The starting design is a nanobody against an Hpt domain-containing protein from Hymenobacter. All structures and binding effects described here are inferred by computation, not observed in experiments.

Target sequence: MNPQFFIRPSSMHIGQLITATMGPPAPVHYDFSGLGKLAHDAGFVREIQHMFIDRVPGQLVQLETAIEAGDWTSIAHQAHSLKATFGNLCIEPGLGLLKEMEVIAYQHRDKLELRAILLGVAEAAEAVLGIFRQELGRAA

Starting nanobody: QVQLQESGGGLVQAGGSLRLSCAASGNTFSLYVMGWYRQAPGKEREFVAAIATSGITIYADSVKGRFTISRDNAKNTVYLQMNSLKPEDTAVYYCASLSSKYWGQGTQVTVSS

Structure prediction before any mutation:
Amino acid sequence: MNPQFFIRPSSMHIGQLITATMGPPAPVHYDFSGLGKLAHDAGFVREIQHMFIDRVPGQLVQLETAIEAGDWTSIAHQAHSLKATFGNLCIEPGLGLLKEMEVIAYQHRDKLELRAILLGVAEAAEAVLGIFRQELGRAA
Amino acid sequence: QVQLQESGGGLVQAGGSLRLSCAASGNTFSLYVMGWYRQAPGKEREFVAAIATSGITIYADSVKGRFTISRDNAKNTVYLQMNSLKPEDTAVYYCASLSSKYWGQGTQVTVSS
């Protein structure tokens, strides 16, 4: 079954945003300072970049699915997991958005709010993915 | 640090139109996802619409087809064009940064029957 089922071609579907070809990237901050001395180890940094590329798109699709299903427990779990990843790479704005997503899930608030917040997370993730893919393409 | 200032509220007859503006100040990351909420007397604040930096939008079902959110990133300004207004749209409308959890002071919209 295709988890990226599209109901409308209006670019409202988060899965389409994170798996489509690149448009102009949204502004984003990231750094490797959380890796300590390993931030200067090019091989280790490439491993971290590969892990991000391999895992984050699927995590965002899973989060979108949980939001559409109203599965508050899964939303909180997925947001928490992504929060750890974004925090380790010091990604802004994404970390604050993911923290708020957890709060909304815990409070069983508004699904439309969650969709709006996920949109910002996906745009930040897409920008970082684009940078990492380009950097790894040059190194290859 | 985010500051949000709404304007454009007022009294309008049912079926009329009104355009709200939100002048925002803050860094790019704090203004990533902007939106509008509203609160009618005796009711909880409710989501109206949101717009991401890319221009992708989300609307509450109650306003789809009547309201349009837009943004001018160069001016850090967000707009809500409200058409075909109904008395049920009467509320205080708040501009918000969903990215940074800041809210404006609100602007009153009153739709007379």

Numbering is sequential along each chain and follows no antibody scheme. The binder's CDR1 lies against target loops, with Phe29 and Tyr32 packing on target Pro27 and Pro93. CDR2 covers the target helix that carries Ala116, Leu119 and Glu123, while CDR3 reaches target Ile117 and Glu100. From the framework, Tyr37 hydrogen-bonds to target Glu113 and Phe47 packs on target Leu112 and Ala116.

Each step mutates the binder and is compared with the parent sequence, the best design up to that point.

## Step 1: V33I, I58L, L98I

Binder Val33 packs on target Ala116, Ile58 on Arg115, Ala116 and Leu119, and Leu98 on Ile117. Together, V33I, I58L and L98I sharply decrease the predicted affinity, and the parent sequence stays. Ile33 moves to target Leu119 and Gly120, Leu58 loses Leu119, and Ile98 trades Ile117 for Ala116. All three remain hydrophobic, so shape probably matters against this helix.

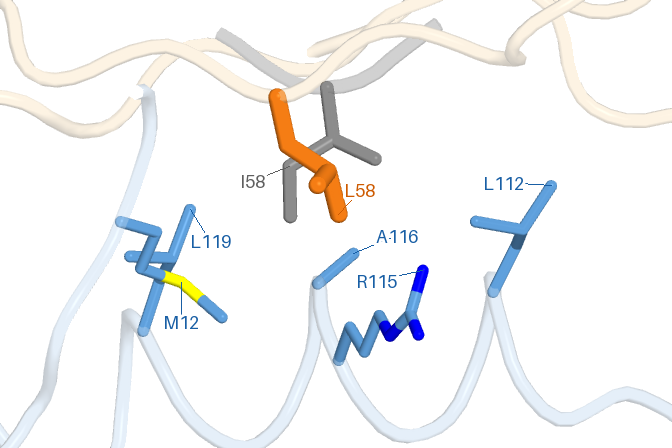
I58L near target Arg115, Ala116 and Leu119, with the old side chain gray, the new one orange and target residues blue. Here and below, any dashes link polar atoms that lie close in one sampled model; the discussion ignores those that don't recur across predictions.

## Step 2: A52R

Ala52 in CDR2 only grazes target Leu119 and Glu123. The binder is modified through A52R, and its predicted affinity falls steeply, so the mutation is dropped. No reliable pose emerges. Arginine could in principle pair with Glu123, but is probably too long for this spot.

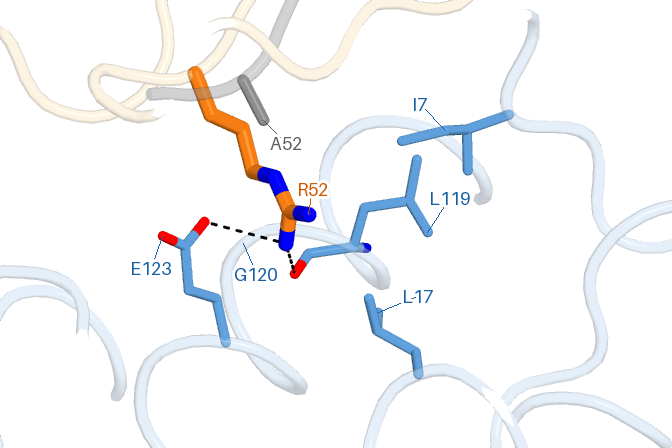
A52R near target Leu119, Gly120 and Glu123.

## Step 3: T28D, I56V, T57I

Binder Thr28 packs on target Pro27 and Ile56 on Leu119, while Thr57 has no lasting contact. T28D, I56V and T57I greatly weaken predicted affinity and are not kept. The variant has no dependable placement on the target, so contacts cannot show which mutation is responsible.

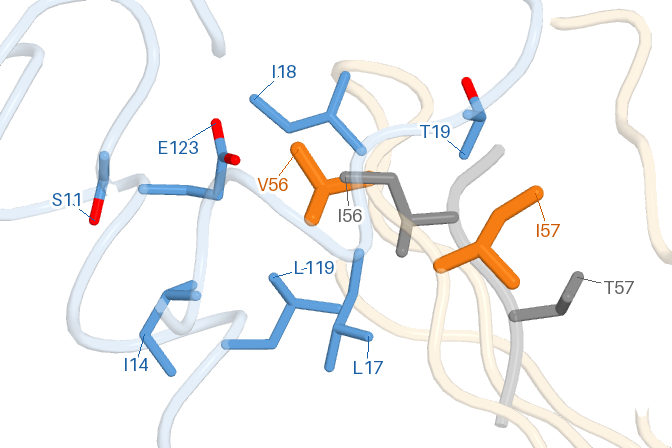
I56V and T57I with target Leu17, Leu119 and Glu123.

## Step 4: T28V

Thr28 in CDR1 rests on target Pro27. T28V is worth a look, because it improves predicted binding and gives a new parent sequence. Val28 keeps that contact, although binder Phe47 loses target Ala116. Valine has threonine's shape with a methyl in place of the hydroxyl, which plausibly suits the nonpolar proline ring better.

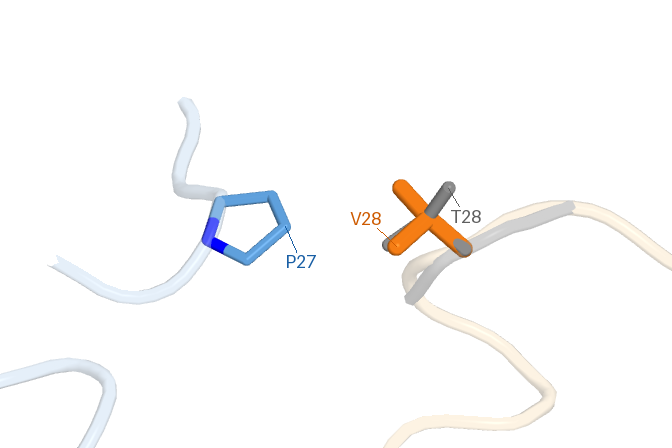
T28V beside target Pro27.

## Step 5: A52S, T53Y, S99L

These binder residues make only glancing contacts: Ala52 with target Leu119 and Glu123, Thr53 with Ala26, Pro27 and Glu123, and Ser99 with Leu97. A52S, T53Y and S99L increase the predicted affinity, and all join the parent sequence.

Ser52 packs on target Leu119 and hydrogen-bonds to Glu123, Tyr53 packs on Ala26 and Pro27, and Leu99 on Gly96 and Leu97. A small hydroxyl now meets a carboxylate and larger side chains cover nonpolar surface. Any of these could contribute to the gain.

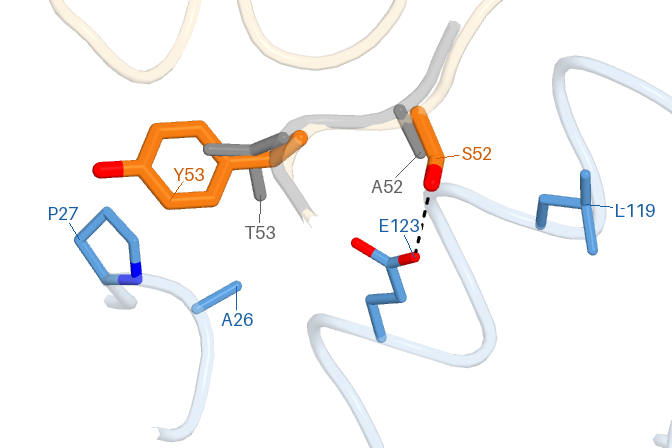
T53Y and A52S with target Ala26, Pro27, Leu119 and Glu123.

## Step 6: A50L, Y53R, L98I

Binder Ala50 brushes target Ala116, Tyr53 packs on Ala26 and Pro27, and Leu98 on Ile117. With A50L, Y53R and L98I, predicted affinity falls a long way, and the parent sequence stands. Leu50 packs on target Ala116, Arg53 keeps Pro27 but not Ala26, and Ile98 leaves Ile117. The binder shifts and its Tyr37 loses the hydrogen bond to target Glu113. Extra bulk over Ala116 is one possible cause.

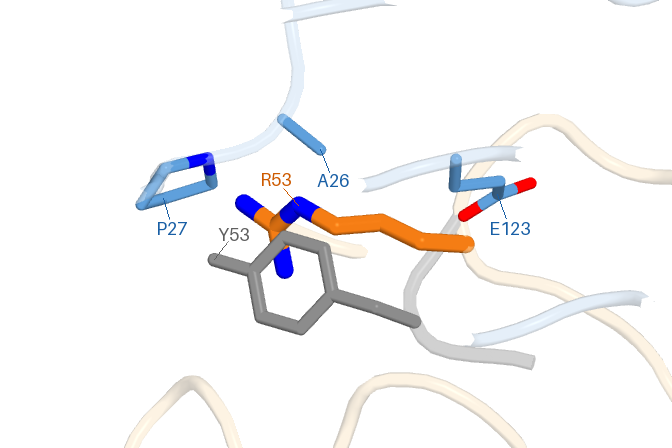
Y53R with target Ala26, Pro27 and Glu123.

## Step 7: Y32R, T57L, I58V

Binder Tyr32 packs on target Ala26, Pro27, Pro93 and Gly120 and hydrogen-bonds to the Pro27 backbone. Thr57 has no stable partner, and Ile58 covers target Leu112, Arg115, Ala116 and Leu119. Y32R, T57L and I58V weaken predicted affinity severely and are discarded.

Arg32 keeps the hydrogen bond and forms a salt bridge with target Glu123, but packs only on Pro93. Leu57 grazes target Leu119, which is also all that Val58 retains. The pose shifts, taking binder Phe29 off target Pro27, Val28 and His29. The new charge pair apparently cannot make up for the lost packing.

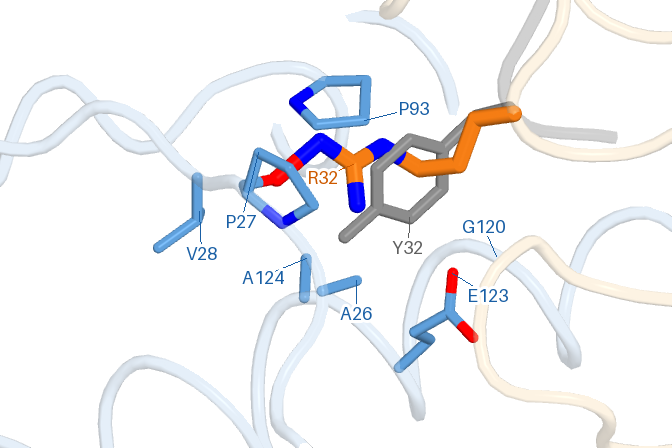
Y32R among target Pro27, Pro93, Gly120 and Glu123.

## Step 8: S52D

Binder Ser52 packs on target Leu119 and hydrogen-bonds to Glu123. On its own, S52D badly impairs predicted binding, so serine stays. The binder adopts a different pose, with Asp52 against target Ile14. Repulsion from Glu123 likely disfavors the original arrangement.

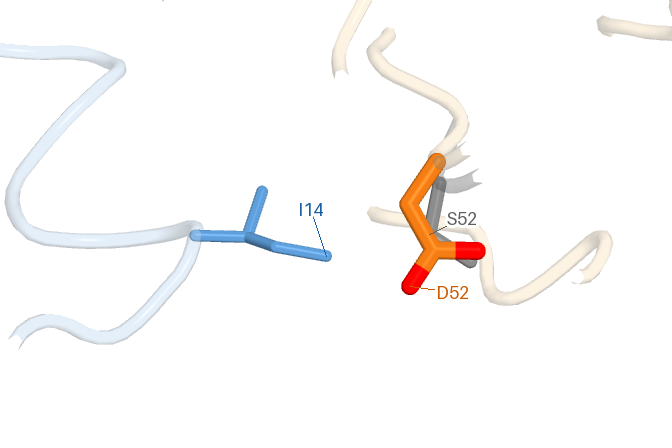
S52D near target Ile14, with the old binder laid onto the variant's pose.

## Step 9: Y32F, A50M, I56D

Binder Tyr32 packs around target Pro27 and Pro93 and bonds to the Pro27 backbone, Ala50 skims Ala116, and Ile56 packs on Leu17 and Leu119. Y32F, A50M and I56D greatly decrease the predicted affinity and are left behind. No trustworthy pose results. The lost hydroxyl, the added bulk and a charge beside two leucines are all plausible causes.

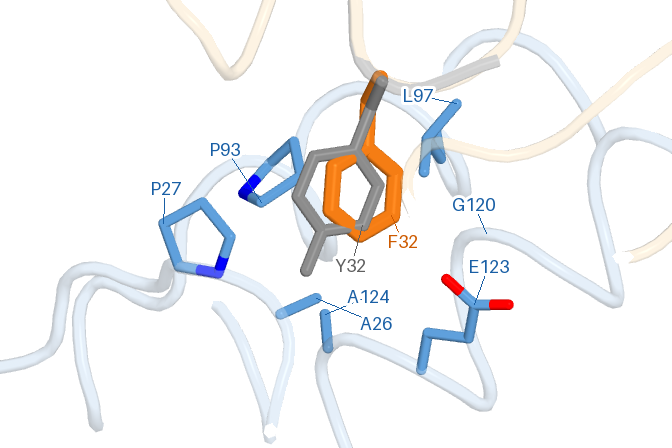
Y32F near target Pro27, Pro93 and Gly120, with the variant laid onto the parent's pose.

## Step 10: K101G

Lys101 in CDR3 packs on target Glu100 and lies close to the like-charged Arg109. After K101G, predicted affinity holds about steady, and the parent sequence keeps its lysine. Gly101 makes no lasting contact. The lysine seems to add little overall, perhaps because attraction and repulsion offset each other.

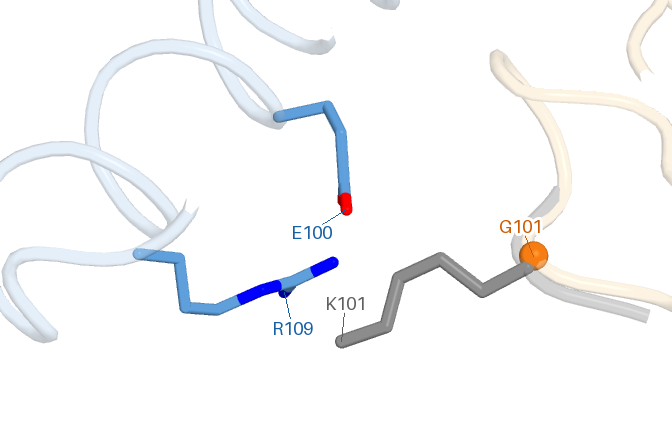
K101G near target Glu100 and Arg109.

## Step 11: V33L, Y53L, S54G

Binder Val33 packs on target Ala116 and Tyr53 on Ala26 and Pro27, while Ser54 hydrogen-bonds to Glu123 through both backbone and side chain. V33L, Y53L and S54G strongly weaken predicted affinity, and none is carried forward. Three points of contact change at once, and without a credible pose their effects cannot be separated.

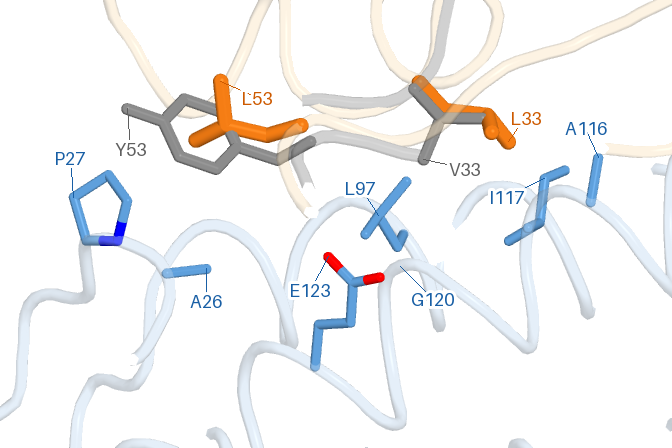
Y53L and V33L near target Ala26, Pro27 and Ala116, with the variant laid onto the parent's pose.

## Step 12: Y32M, I56V, Y59F

Binder Tyr32 spans target Ala26, Pro27, Pro93 and Gly120, Ile56 packs on Leu17 and Leu119, and Tyr59 just reaches Leu112. Y32M, I56V and Y59F heavily impair predicted binding, leaving the parent sequence in place.

Met32 packs on target Pro93, Gly120 and Glu123 but loses Ala26 and Pro27, including the hydrogen bond. Val56 keeps both leucines, and Phe59 meets target Pro9 as the binder shifts. The tyrosine may be needed to hold CDR1 in register.

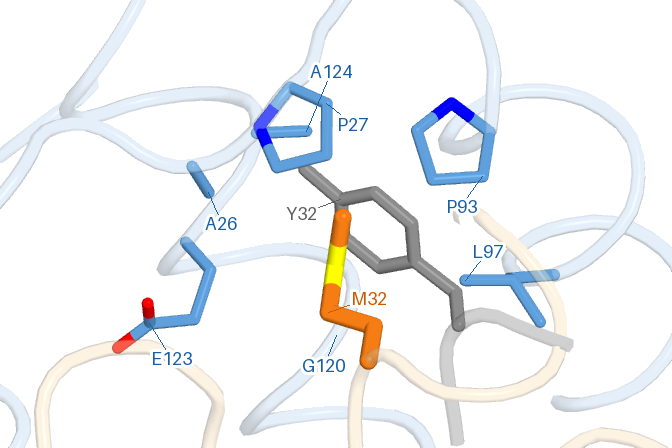
Y32M among target Pro27, Pro93, Gly120 and Glu123.

## Step 13: F29N, S54N, L98I

Binder Phe29 packs on target Pro27, Val28, His29, Glu92 and Pro93. Ser54 bonds to target Glu123, and Leu98 packs on Ile117. F29N, S54N and L98I decrease the predicted affinity and are set aside. Asn29 reaches only target Glu92 and Pro93, Asn54 keeps the backbone bond to Glu123 but not the side-chain one, and Ile98 stays on Ile117. Losing the ring that bridges two target loops is a likely cost.

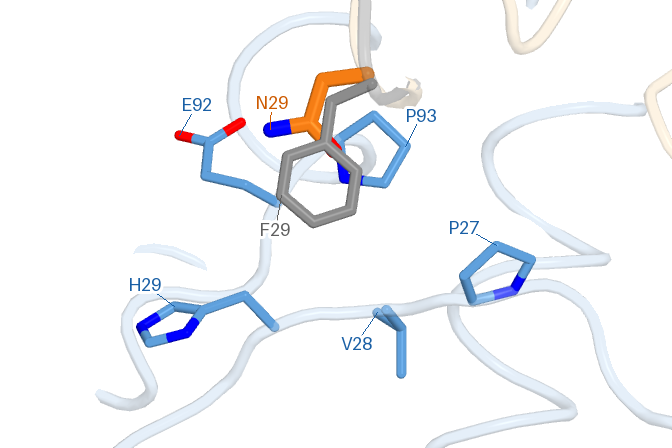
F29N with target Pro27, Val28, His29, Glu92 and Pro93.

## Step 14: S52R, Y53W, I58R

Binder Ser52 touches target Leu119 and Glu123, Tyr53 lies on Ala26 and Pro27, and Ile58 runs along the helix from Leu112 to Leu119. With S52R, Y53W and I58R, predicted affinity falls sharply, and the parent sequence remains. The variant cannot be placed reliably. Arginine at 52 was enough for a large predicted loss in step 2, and Arg58 might also repel target Arg115.

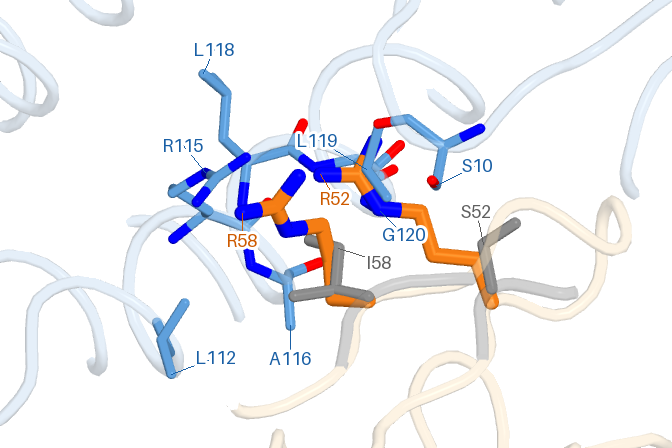
S52R and I58R near target Arg115, Ala116 and Leu119, with the variant laid onto the parent's pose.

## Step 15: S30E, S54R, I56S

Binder Ser30 has no steady partner, Ser54 bonds to target Glu123, and Ile56 packs on Leu17 and Leu119. S30E, S54R and I56S improve predicted affinity and form the new parent sequence.

Arg54 keeps the backbone bond to target Glu123, forms a salt bridge with Glu126 and hydrogen-bonds to the backbone of Met22, Gly23 and Pro24. It also packs on target Pro25, Ala26 and Arg8, despite the last one's like charge. Ser56 hydrogen-bonds to target Arg8 and still touches Leu119, while Glu30 stays out of contact. The arginine's network is an appealing explanation, but S54R is not tested alone.

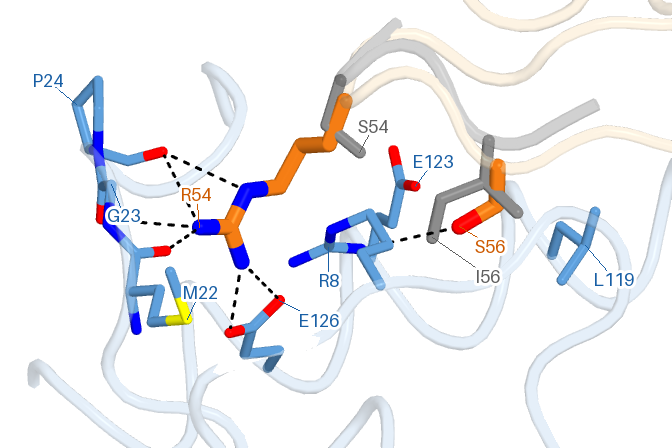
S54R and I56S with target Arg8, Met22, Gly23, Pro24, Glu123 and Glu126.

## Step 16: V28I, F29Y, Y53L

Binder Val28, Phe29 and Tyr53 all pack on target Pro27, and Phe29 extends to Val28, His29, Glu92 and Pro93 of the target. V28I, F29Y and Y53L merit a look, because they impair predicted binding; they are not adopted. Ile28 and Leu53 keep Pro27, but Tyr29 loses it and target Val28, and Leu53 loses Ala26 and a backbone bond to Glu123. Binder Tyr32 also lets go of Pro27, which suggests a loosened grip on this loop.

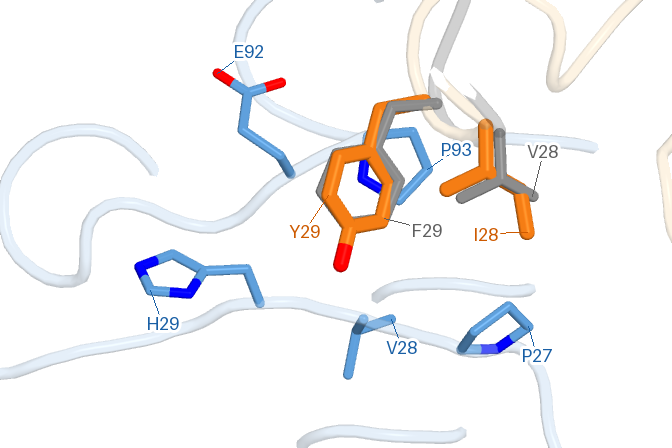
F29Y and V28I with target Pro27, Val28, His29 and Pro93.

## Step 17: V28A, S56G, I58V

Binder Val28 packs on target Pro27, Ser56 touches Arg8 and Leu119, and Ile58 covers Leu112, Arg115, Ala116 and Leu119. V28A, S56G and I58V do not appreciably alter the predicted affinity, so the parent sequence is retained. Ala28 only skims target Pro27, Gly56 loses the bond to Arg8, and Val58 gives up Leu119, on which binder Ser52 now packs. These positions seem to tolerate some trimming.

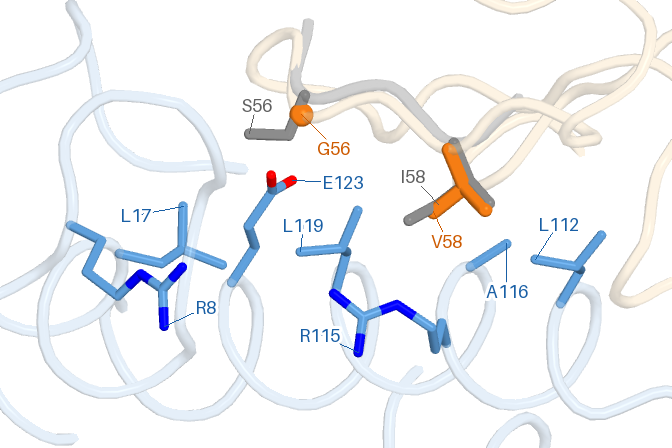
I58V and S56G with target Arg8, Leu112, Arg115, Ala116 and Leu119.

## What the target wants

The best design is the parent sequence from step 15, carrying T28V, S30E, A52S, T53Y, S54R, I56S and S99L. Its interface is modelled with confidence, and it is predicted to bind far better than the start.

Final nanobody: QVQLQESGGGLVQAGGSLRLSCAASGNVFELYVMGWYRQAPGKEREFVAAISYRGSTIYADSVKGRFTISRDNAKNTVYLQMNSLKPEDTAVYYCASLLSKYWGQGTQVTVSS

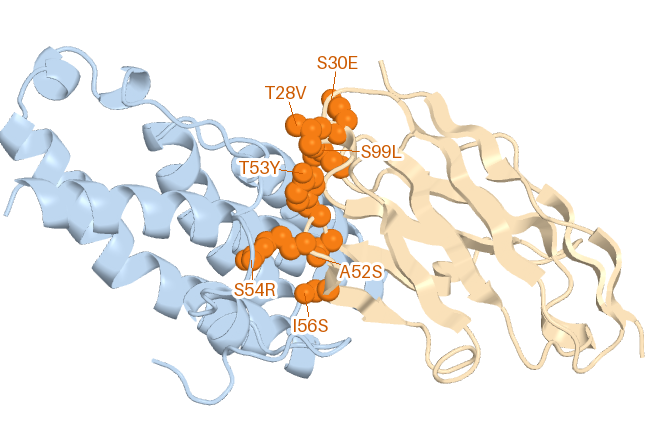
The final complex, with the target pale blue, the binder pale orange and side chains that differ from the start as orange spheres.

The predictions favor a nonpolar, largely aromatic cover for the target loops around Pro27 and Pro93: valine at binder position 28, phenylalanine at 29, and tyrosines at 32 and 53, with Tyr32 bonding to the Pro27 backbone. Every variant that replaces one of these rings scores as a predicted loss, though always with other mutations present.

Near target Glu123 and Glu126, they favor hydrogen-bond donors that fit: a small serine at binder position 52 and a long arginine at 54. Along the target helices, they favor hydrophobic Val33, Ile58, Leu98 and Leu99 on the binder, with framework Tyr37 bonded to target Glu113. Binder positions 56 and 101 appear able to do without a side chain.

The clearest things to avoid are arginine and aspartate at binder position 52, each a large predicted loss by itself. Larger residues at 33 or 50 and isoleucine at 98 also look unfavorable, but that evidence comes only from combined mutations.